# Nanobody design review: a Streptomycetaceae helix-turn-helix protein

The target is a helix-turn-helix domain-containing protein from Streptomycetaceae.

Target sequence: MPRTQQSPAQFVASGDWPDVELAEDAPPEAVVGLAFVLRLRGELAERSWSARELGRQAGVAHTTINRLLAGEVLPDVATIVRLEVALRIDLYPAGLWAELADKGE

Starting nanobody (the binder), numbered sequentially: QVQLVESGGGLVQPRGSLRLSCAASGFIFEIAIMSWYRQAPGKEREMVSTIGPGTGATNYSDSVKGRFTISRDNAKNTVYLHMNSLKPEDTAVYYCNARFAGRSPWGQGTQVTVSS

The two are predicted to dock like this:
Amino acid sequence: MPRTQQSPAQFVASGDWPDVELAEDAPPEAVVGLAFVLRLRGELAERSWSARELGRQAGVAHTTINRLLAGEVLPDVATIVRLEVALRIDLYPAGLWAELADKGE
Amino acid sequence: QVQLVESGGGLVQPRGSLRLSCAASGFIFEIAIMSWYRQAPGKEREMVSTIGPGTGATNYSDSVKGRFTISRDNAKNTVYLHMNSLKPEDTAVYYCNARFAGRSPWGQGTQVTVSS
């Protein structure tokens, strides 16, 4: 089973999630997860929506949204799509692969 | 390659205003901690202001608090420093800094001169 599983928050080097610096060895999915959470938090704050309201709008359990925001899990594709459709924004950091691929050189 | 390019510096009268910009490329801007530092002639480089990742928390040195505002535009990969009520003691080269994944690159700096 993968050891770089679905908890981005375990790769924090400093700060208080999600206002953090990730560890240098953080896996690509943790970096994507942090970017996702930062975008989601920003959009919820702008709308003054709770996790429960977002859950109602997107058809996603609010407990799943809370765990996503806390960096405890990564969203699967279905969750990403539902949240993006409900919010009419891009939450997945498209193009990030380019920067992440260059890290390994 | 990581690049931080500052702009917006210049000569300004006391009590005047300037906006500095720092355009970033070559790294994941939205997850980086972004900061402005400055170095006056004969002095050590000092922190001016810091902004956390995303739309994160801001922090200011005591010497600029209430006069300077840091902000970031993650869509444009740019961090700003809005400087108001400028004083001669604000004269310095202003540097942009990013912190991410154990790295801390610097820009080349932009000169701000506040004079009579």
């Amino acid at each position: 089973m993968p050891r770089t599983q679905q908890s981005p928050a375990q790769f924090v080097a400093s700060g208080d999630w999600p206002d953090v610096e990730l560890a240098e060895d953080a896996p690509p999915e943790a970096v994507v997860g942090l970017a996702f959470v930062l975008r989601l938090r920003g959009e919820l704050a702008e709308r003054s929506w709770s996790a429960r309201e977002l859950g109602r709008q997107a058809g996603v359990a609010h407990t799943t949204i809370n765990r996503l925001l806390a960096g405890e899990v990564l969203p699967d594709v279905a969750t990403i799509v539902r949240l993006e459709v409900a919010l009419r924004i891009d939450l997945y950091p498209a193009g990030l692969w380019a920067e992440l691929a260059d890290k390994g050189e | 390659q990581v690049q931080l390019v500052e702009s917006g510096g210049g000569l300004v009268q006391p009590r005047g205003s300037l906006r500095l910009s720092c355009a970033a490329s070559g790294f994941i801007f939205e997850i980086a901690i972004m900061s402005w530092y400055r170095q006056a002639p004969g002095k050590e480089r000092e922190m001016v202001s810091t902004i956390g990742p995303g739309t994160g928390a801001t922090n200011y040195s005591d010497s600029v608090k209430g006069r300077f505002t840091i902000s970031r535009d993650n869509a444009k990969n740019t961090v700003y420093l809005h400087m108001n009520s400028l004083k001669p003691e604000d004269t310095a080269v202003y540097y942009c800094n990013a912190r991410f994944a154990g790295r801390s690159p610097w820009g080349q700096g932009t000169q701000v001169t506040v004079s009579s």

All structures and binding outcomes here are computed predictions, not assay results.

## Step 1: F27G

Replacing F27 with glycine in the binder's CDR1 increased predicted affinity, and the variant became the incumbent, the best design so far. F27 had made a backbone hydrogen bond to target E99, which G27 only grazed. Binder I28 left target L96 and L100, and binder E30 left target A35. In exchange, binder I31 reached target L38, and binder I33 met target V20 and E21. Removing the ring may have let the loop settle differently.

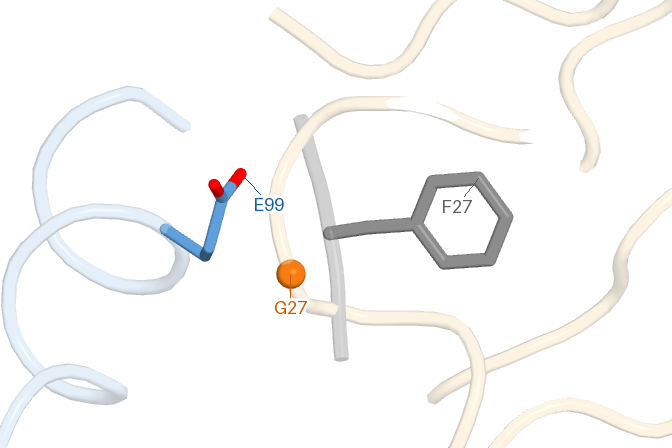
F27G near target E99, with the old binder laid onto the new pose, the old side chain gray, the new one orange and target residues blue. In every panel, a dashed line is a polar contact in that particular model; the text counts only contacts that most of the models share.

## Step 2: E30D

Predicted affinity decreased sharply with E30D in CDR1, so E30 stayed. Both acids formed a salt bridge with target R39, and the variant even added one between binder R103 and target E99. The contacts do not explain the loss, though the shorter aspartate may have reached R39 with poorer geometry.

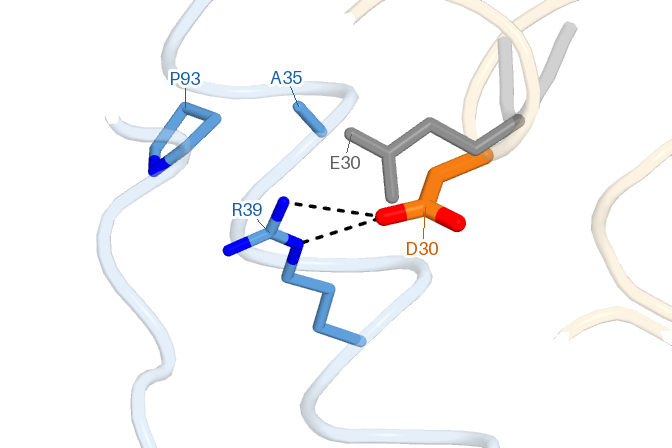
E30D with target A35, R39 and P93.

## Step 3: G54R

The CDR2 replacement G54R decreased predicted affinity and was dropped. Arginine lay against target L38 but gave up the glycine's backbone hydrogen bond to target D19. Neighbouring binder T55 lost its hydrogen bonds to D19 too, and binder I31 left L38. A side chain here probably disturbed the backbone arrangement that held the aspartate.

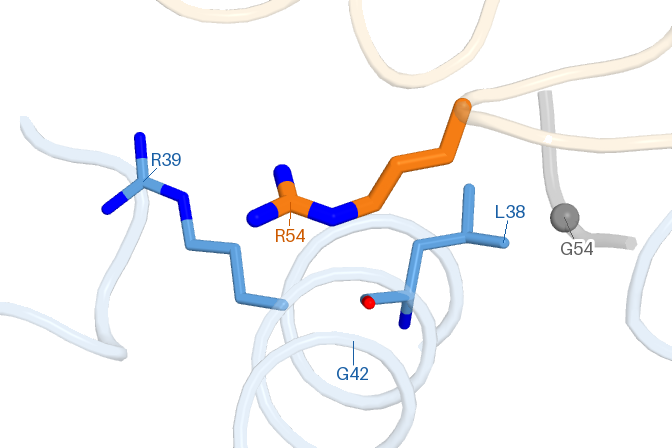
G54R with target L38, R39 and G42, the old binder laid onto the new pose.

## Step 4: F100Y

With F100Y in CDR3, predicted affinity was essentially unchanged, and the incumbent stood. Phenylalanine had only brushed target E21, and tyrosine only brushed target E99. The added hydroxyl apparently found no useful partner.

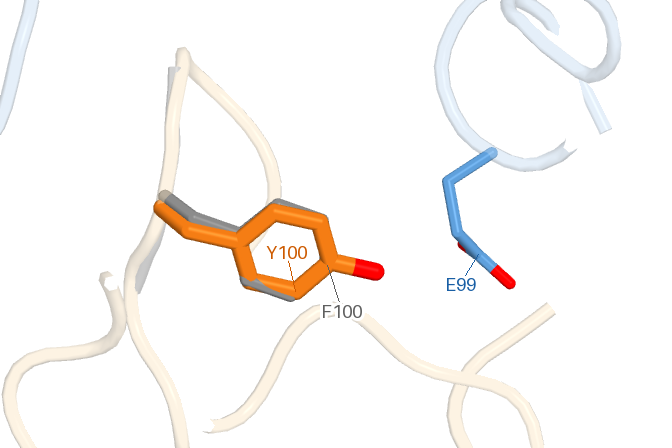
F100Y beside target E99.

## Step 5: G26L

G26L, in CDR1, brought a large decrease in predicted affinity and was not kept. Like glycine, leucine made only marginal contact with target E99. Binder I28 regained target L96, but binder I33 left target V20 and binder G54 lost its backbone hydrogen bond to target D19. A hydrophobic group beside an acid had little to offer and may have shifted the pose.

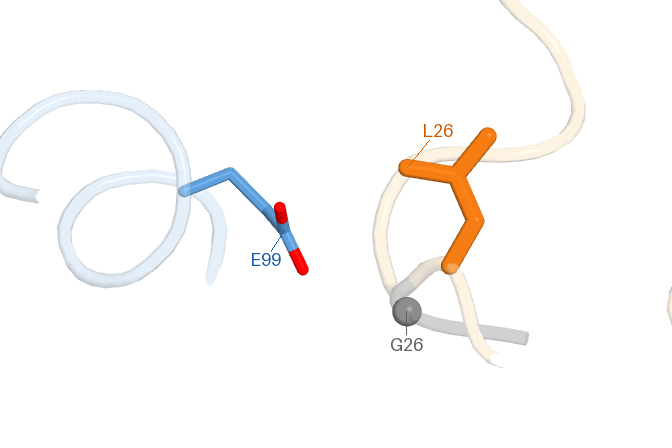
G26L beside target E99.

## Step 6: G52Q

Predicted affinity increased when G52Q was made in CDR2, giving a new incumbent. Glutamine rested against target D19, which glycine had scarcely reached. Binder P53 stopped packing on D19, and binder I33 came away from target V20 and E21. A neutral, polar side chain plausibly suited the space beside the aspartate well enough to outweigh those losses.

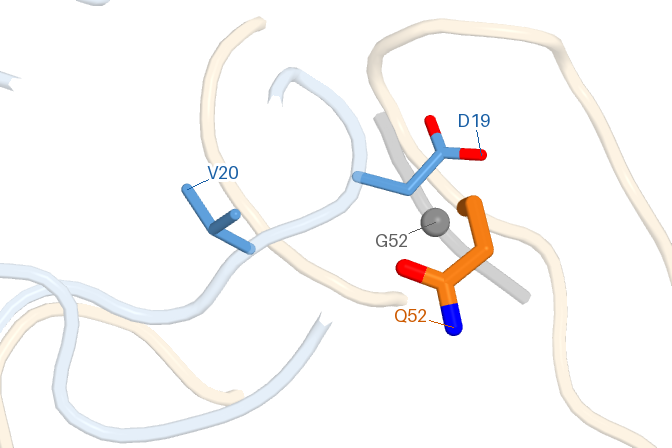
G52Q with target D19 and V20.

## Step 7: A57I and R99D

Together, A57I in CDR2 and R99D in CDR3 decreased predicted affinity greatly, and both were discarded. The variant could not be placed reliably on the target, so its contacts are unknown. Binder A57 had been only just within reach of target D19, whereas binder R99 had packed on target E21 and formed a salt bridge with it. Putting an acid opposite that glutamate was the likelier cause, but the pair does not isolate it.

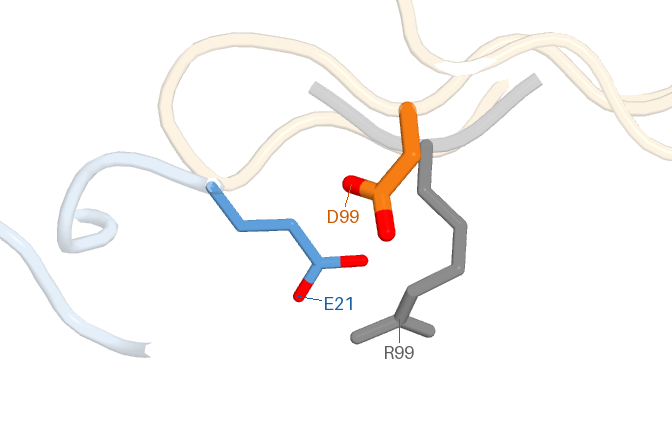
R99D with target E21.

## Step 8: A57K

A57K alone left predicted affinity about level, and the incumbent kept its alanine. The CDR2 lysine remained at the fringe of target D19 and formed no salt bridge, while binder I31 lost contact with target L38. A complementary charge nearby was evidently not enough.

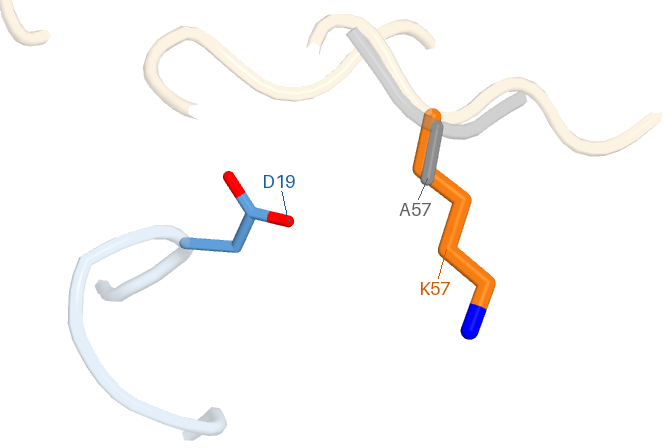
A57K beside target D19.

## Step 9: T55Q

A steep decrease in predicted affinity followed T55Q in CDR2, so threonine was retained. T55 had hydrogen-bonded to target D19 through both backbone and side chain. Glutamine kept the backbone bond and packed on D19 and target R41, but lost the side-chain bond. Binder Q52 also left D19, and binder I31 and P53 left target L38, although binder I33 regained target E21. The short hydroxyl-bearing side chain probably fitted the aspartate in a way the longer amide could not.

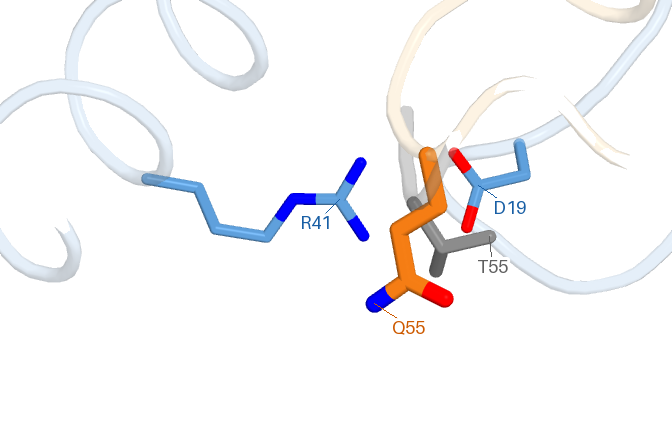
T55Q with target D19 and R41.

## Step 10: A101L

The CDR3 replacement A101L increased predicted affinity and was carried forward. Alanine had only skimmed the target loop from E21 to A24's position in the chain, occupied by E24. Leucine packed on target L22 and on helical V31, and its backbone hydrogen-bonded to target E21. It appeared to fill a hydrophobic site that alanine was too small to use.

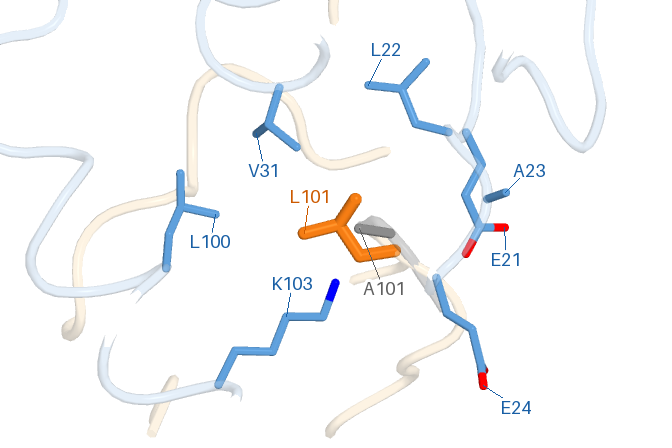
A101L with target E21, L22, A23, E24, V31, L100 and K103.

## Step 11: L101I

Changing the same position to isoleucine, L101I, decreased predicted affinity, and leucine stayed. Isoleucine still reached target V31 but lost target L22 and the backbone hydrogen bond to target E21. Since the two side chains are isomers, shape was the likely issue: branching next to the backbone may have prevented the same close approach.

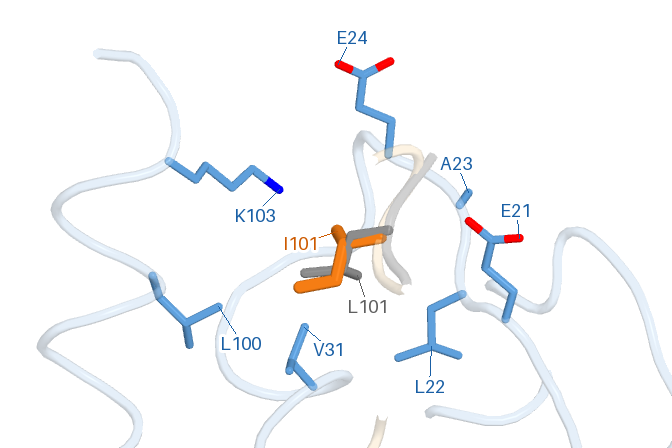
L101I with target E21, L22, A23, E24, V31, L100 and K103.

## Step 12: G26K

Predicted affinity hardly moved with G26K in CDR1, which was not adopted. Lysine packed on target E99 and formed a salt bridge with target D102, and binder I28 gained a backbone hydrogen bond to E99. This acidic patch seemed to tolerate lysine better than it had leucine, though the incumbent had changed in between. The new polar contacts may only have repaid the cost of displacing water.

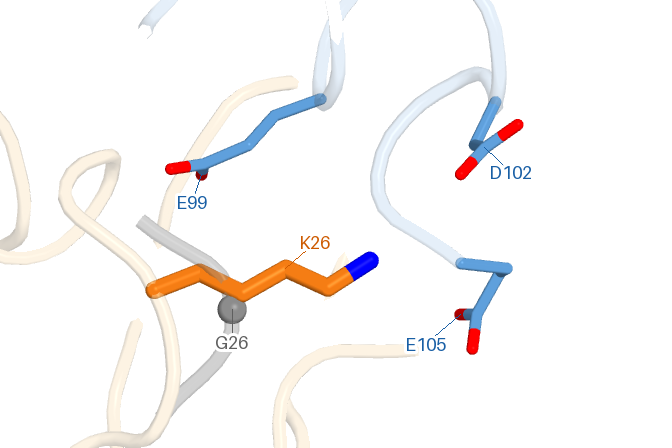
G26K with target E99, D102 and E105.

## Step 13: T55N

T55N in CDR2 decreased predicted affinity markedly and was set aside. Asparagine kept the packing and backbone hydrogen bond with target D19, but lost threonine's side-chain bond to it and its contact with target P18. Binder Q52 and G54 also lost their hold on D19, and binder L101 left target L22. Both amides had now fared poorly, suggesting that threonine's hydroxyl and compact shape helped organise the loop.

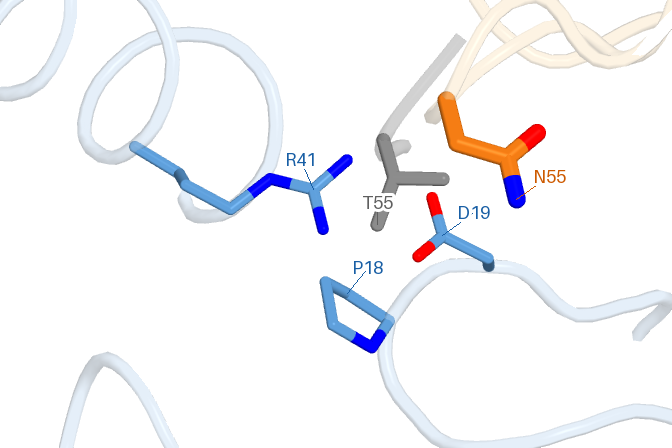
T55N with target P18, D19 and R41.

## Step 14: G54T

With G54T in CDR2, predicted affinity decreased heavily, so glycine remained. No dependable binding mode emerged to compare with the glycine's backbone hydrogen bond to target D19. Taken with G54R, this suggested that the position needed the space or backbone freedom that glycine provides.

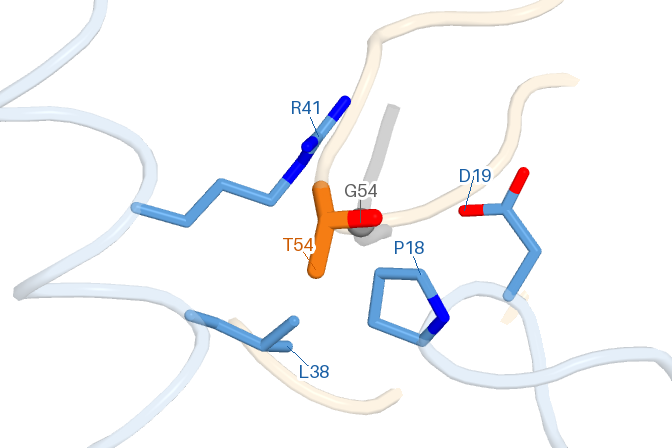
G54T laid onto the earlier design's pose, with target P18, D19, L38 and R41.

## Step 15: I33T and A57K

Combining I33T in CDR1 with A57K in CDR2 increased predicted affinity, and both entered the incumbent. Binder I33 had by then been only loosely near target V20 and E21, and threonine made no consistent target contact. Lysine, like alanine, merely grazed target D19. The contacts do not account for the gain. A57K had been neutral on an earlier incumbent, which hints at a role for I33T, but that replacement was never tested alone.

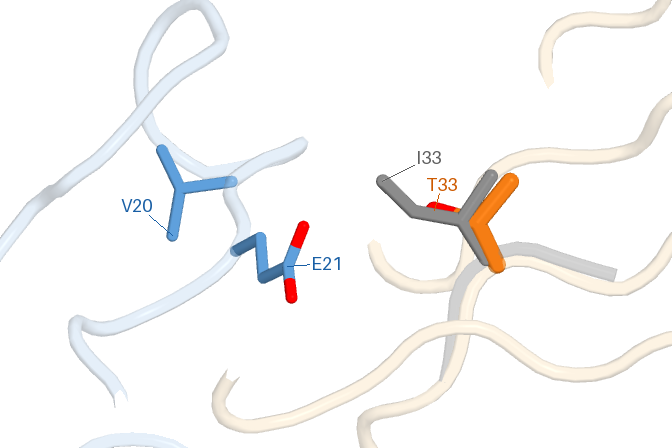
I33T with target V20 and E21.

## Step 16: Q52S

Shortening the CDR2 glutamine with Q52S decreased predicted affinity, and Q52 was kept. Serine still packed on target D19 and even added a hydrogen bond to it, but binder L101 lost its backbone hydrogen bond to target E21. Glutamine's greater reach may have supported a pose in which CDR2 and CDR3 both engaged the target loop.

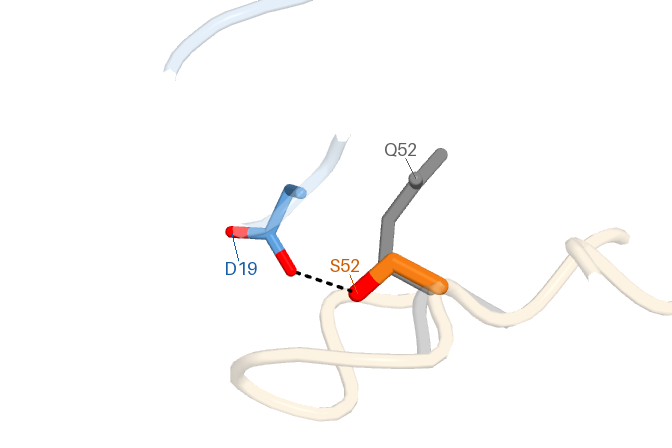
Q52S beside target D19.

## Step 17: G27P and S104N

Predicted affinity decreased for the pair G27P, in CDR1, and S104N, in CDR3, and neither was retained. Proline packed on target L96 and E99, which glycine had only approached, while binder position 104 had no stable contact before or after. Binder E30 lost its packing on target A35, and binder T55 left target P18. Proline may have constrained CDR1 unfavorably, but the two effects cannot be separated.

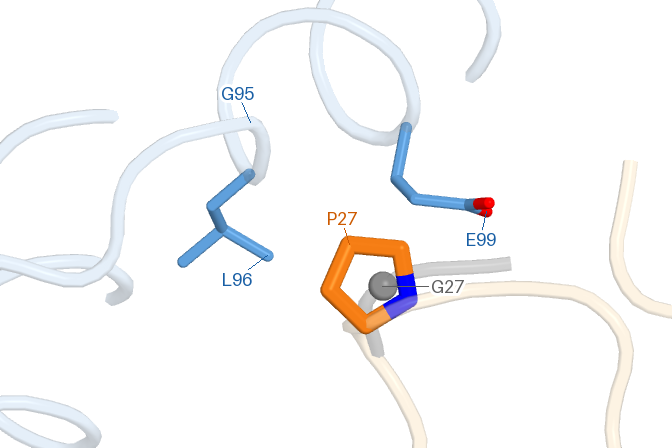
G27P with target G95, L96 and E99.

## Step 18: L101H

L101H in CDR3 produced a large decrease in predicted affinity, leaving the incumbent in place. Histidine hydrogen-bonded to target K103 and the backbone of target A23, and packed on target A26, V31 and K103. However, it gave up target L22 and the backbone bond to target E21. Binder E30 shifted its packing from target A35 to R39, and binder T55 left target P18 as binder P53 met target L38. The polar ring's new partners apparently did not replace leucine's fit.

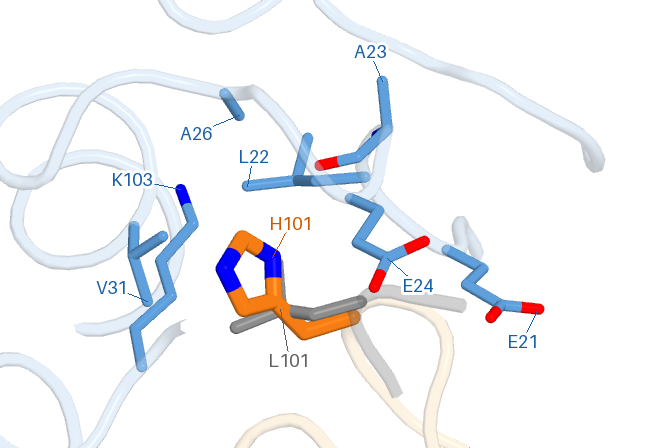
L101H with target E21, L22, A23, E24, A26, V31 and K103.

## Step 19: Q52R and L101Y

Q52R in CDR2 and L101Y in CDR3 together decreased predicted affinity substantially, and both were dropped. Arginine packed on target D19 as glutamine had, without a salt bridge. Tyrosine hydrogen-bonded to the backbone of target A26 and packed on target A26, V31, L100 and K103, but left target L22. Binder positions 101 and 102 both lost their backbone bonds to target E21, despite a new salt bridge from binder R103 to target E99. Binder E30 and T55 shifted as they had with histidine. That resemblance suggests the ring contributed, though Q52R may share responsibility.

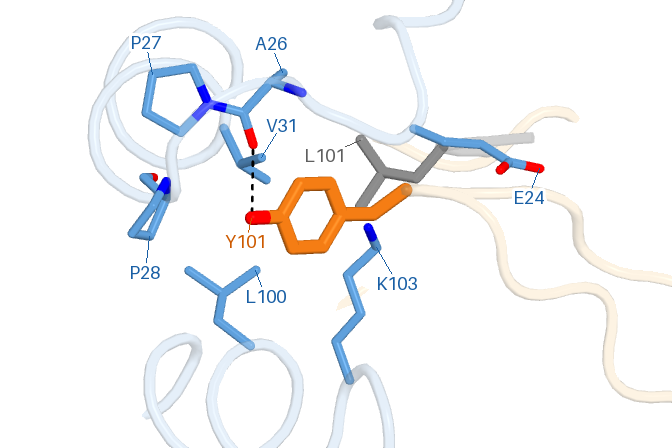
L101Y with target E24, A26, P27, P28, V31, L100 and K103.

## The resulting design

The best design overall was the incumbent from step 15, carrying F27G, I33T, G52Q, A57K and A101L. Its predicted affinity was far higher than that of the starting nanobody, and its interface was modelled with confidence.

Final sequence: QVQLVESGGGLVQPRGSLRLSCAASGGIFEIATMSWYRQAPGKEREMVSTIQPGTGKTNYSDSVKGRFTISRDNAKNTVYLHMNSLKPEDTAVYYCNARFLGRSPWGQGTQVTVSS

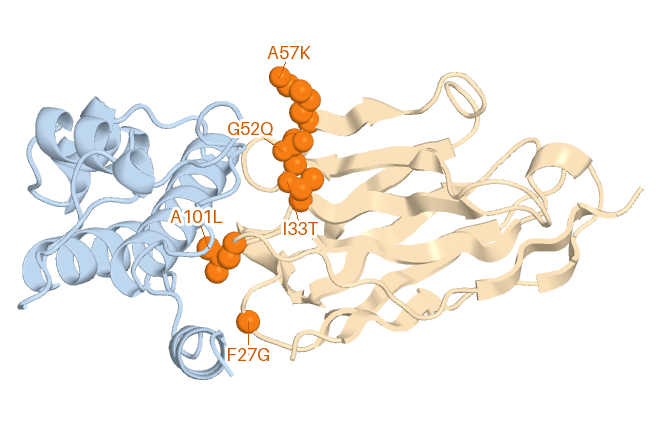
The final complex, with the target pale blue, the binder pale orange and side chains that differ from the start as orange spheres.

## What the predictions favor

The modelled interface centred on the target loop from P18 to L22. Around target D19, the predictions favor a long, neutral glutamine at binder position 52, glycine at 54, and threonine at 55, which also packed on target P18. Target E21 was held by a salt bridge from binder R99 and by the backbones of binder L101 and G102. Leucine was the best side chain tried at 101, spanning target L22 and V31.

On the target helix, binder I31 supplied hydrophobic packing against L34 and A35, and binder position 30 favored the full length of glutamate opposite target R39. Glycine was preferred to phenylalanine at binder position 27, and T33 and K57 were favored as a pair.

The predictions argue against side chains at binder position 54, amides at 55, isoleucine or rings at 101, aspartate at 30, leucine at 26 and, less certainly, an acid at 99. Added contacts around target E99, D102 and K103 brought no predicted gain, and variants that lost hydrogen bonds to target D19 or E21 consistently had lower predicted affinity.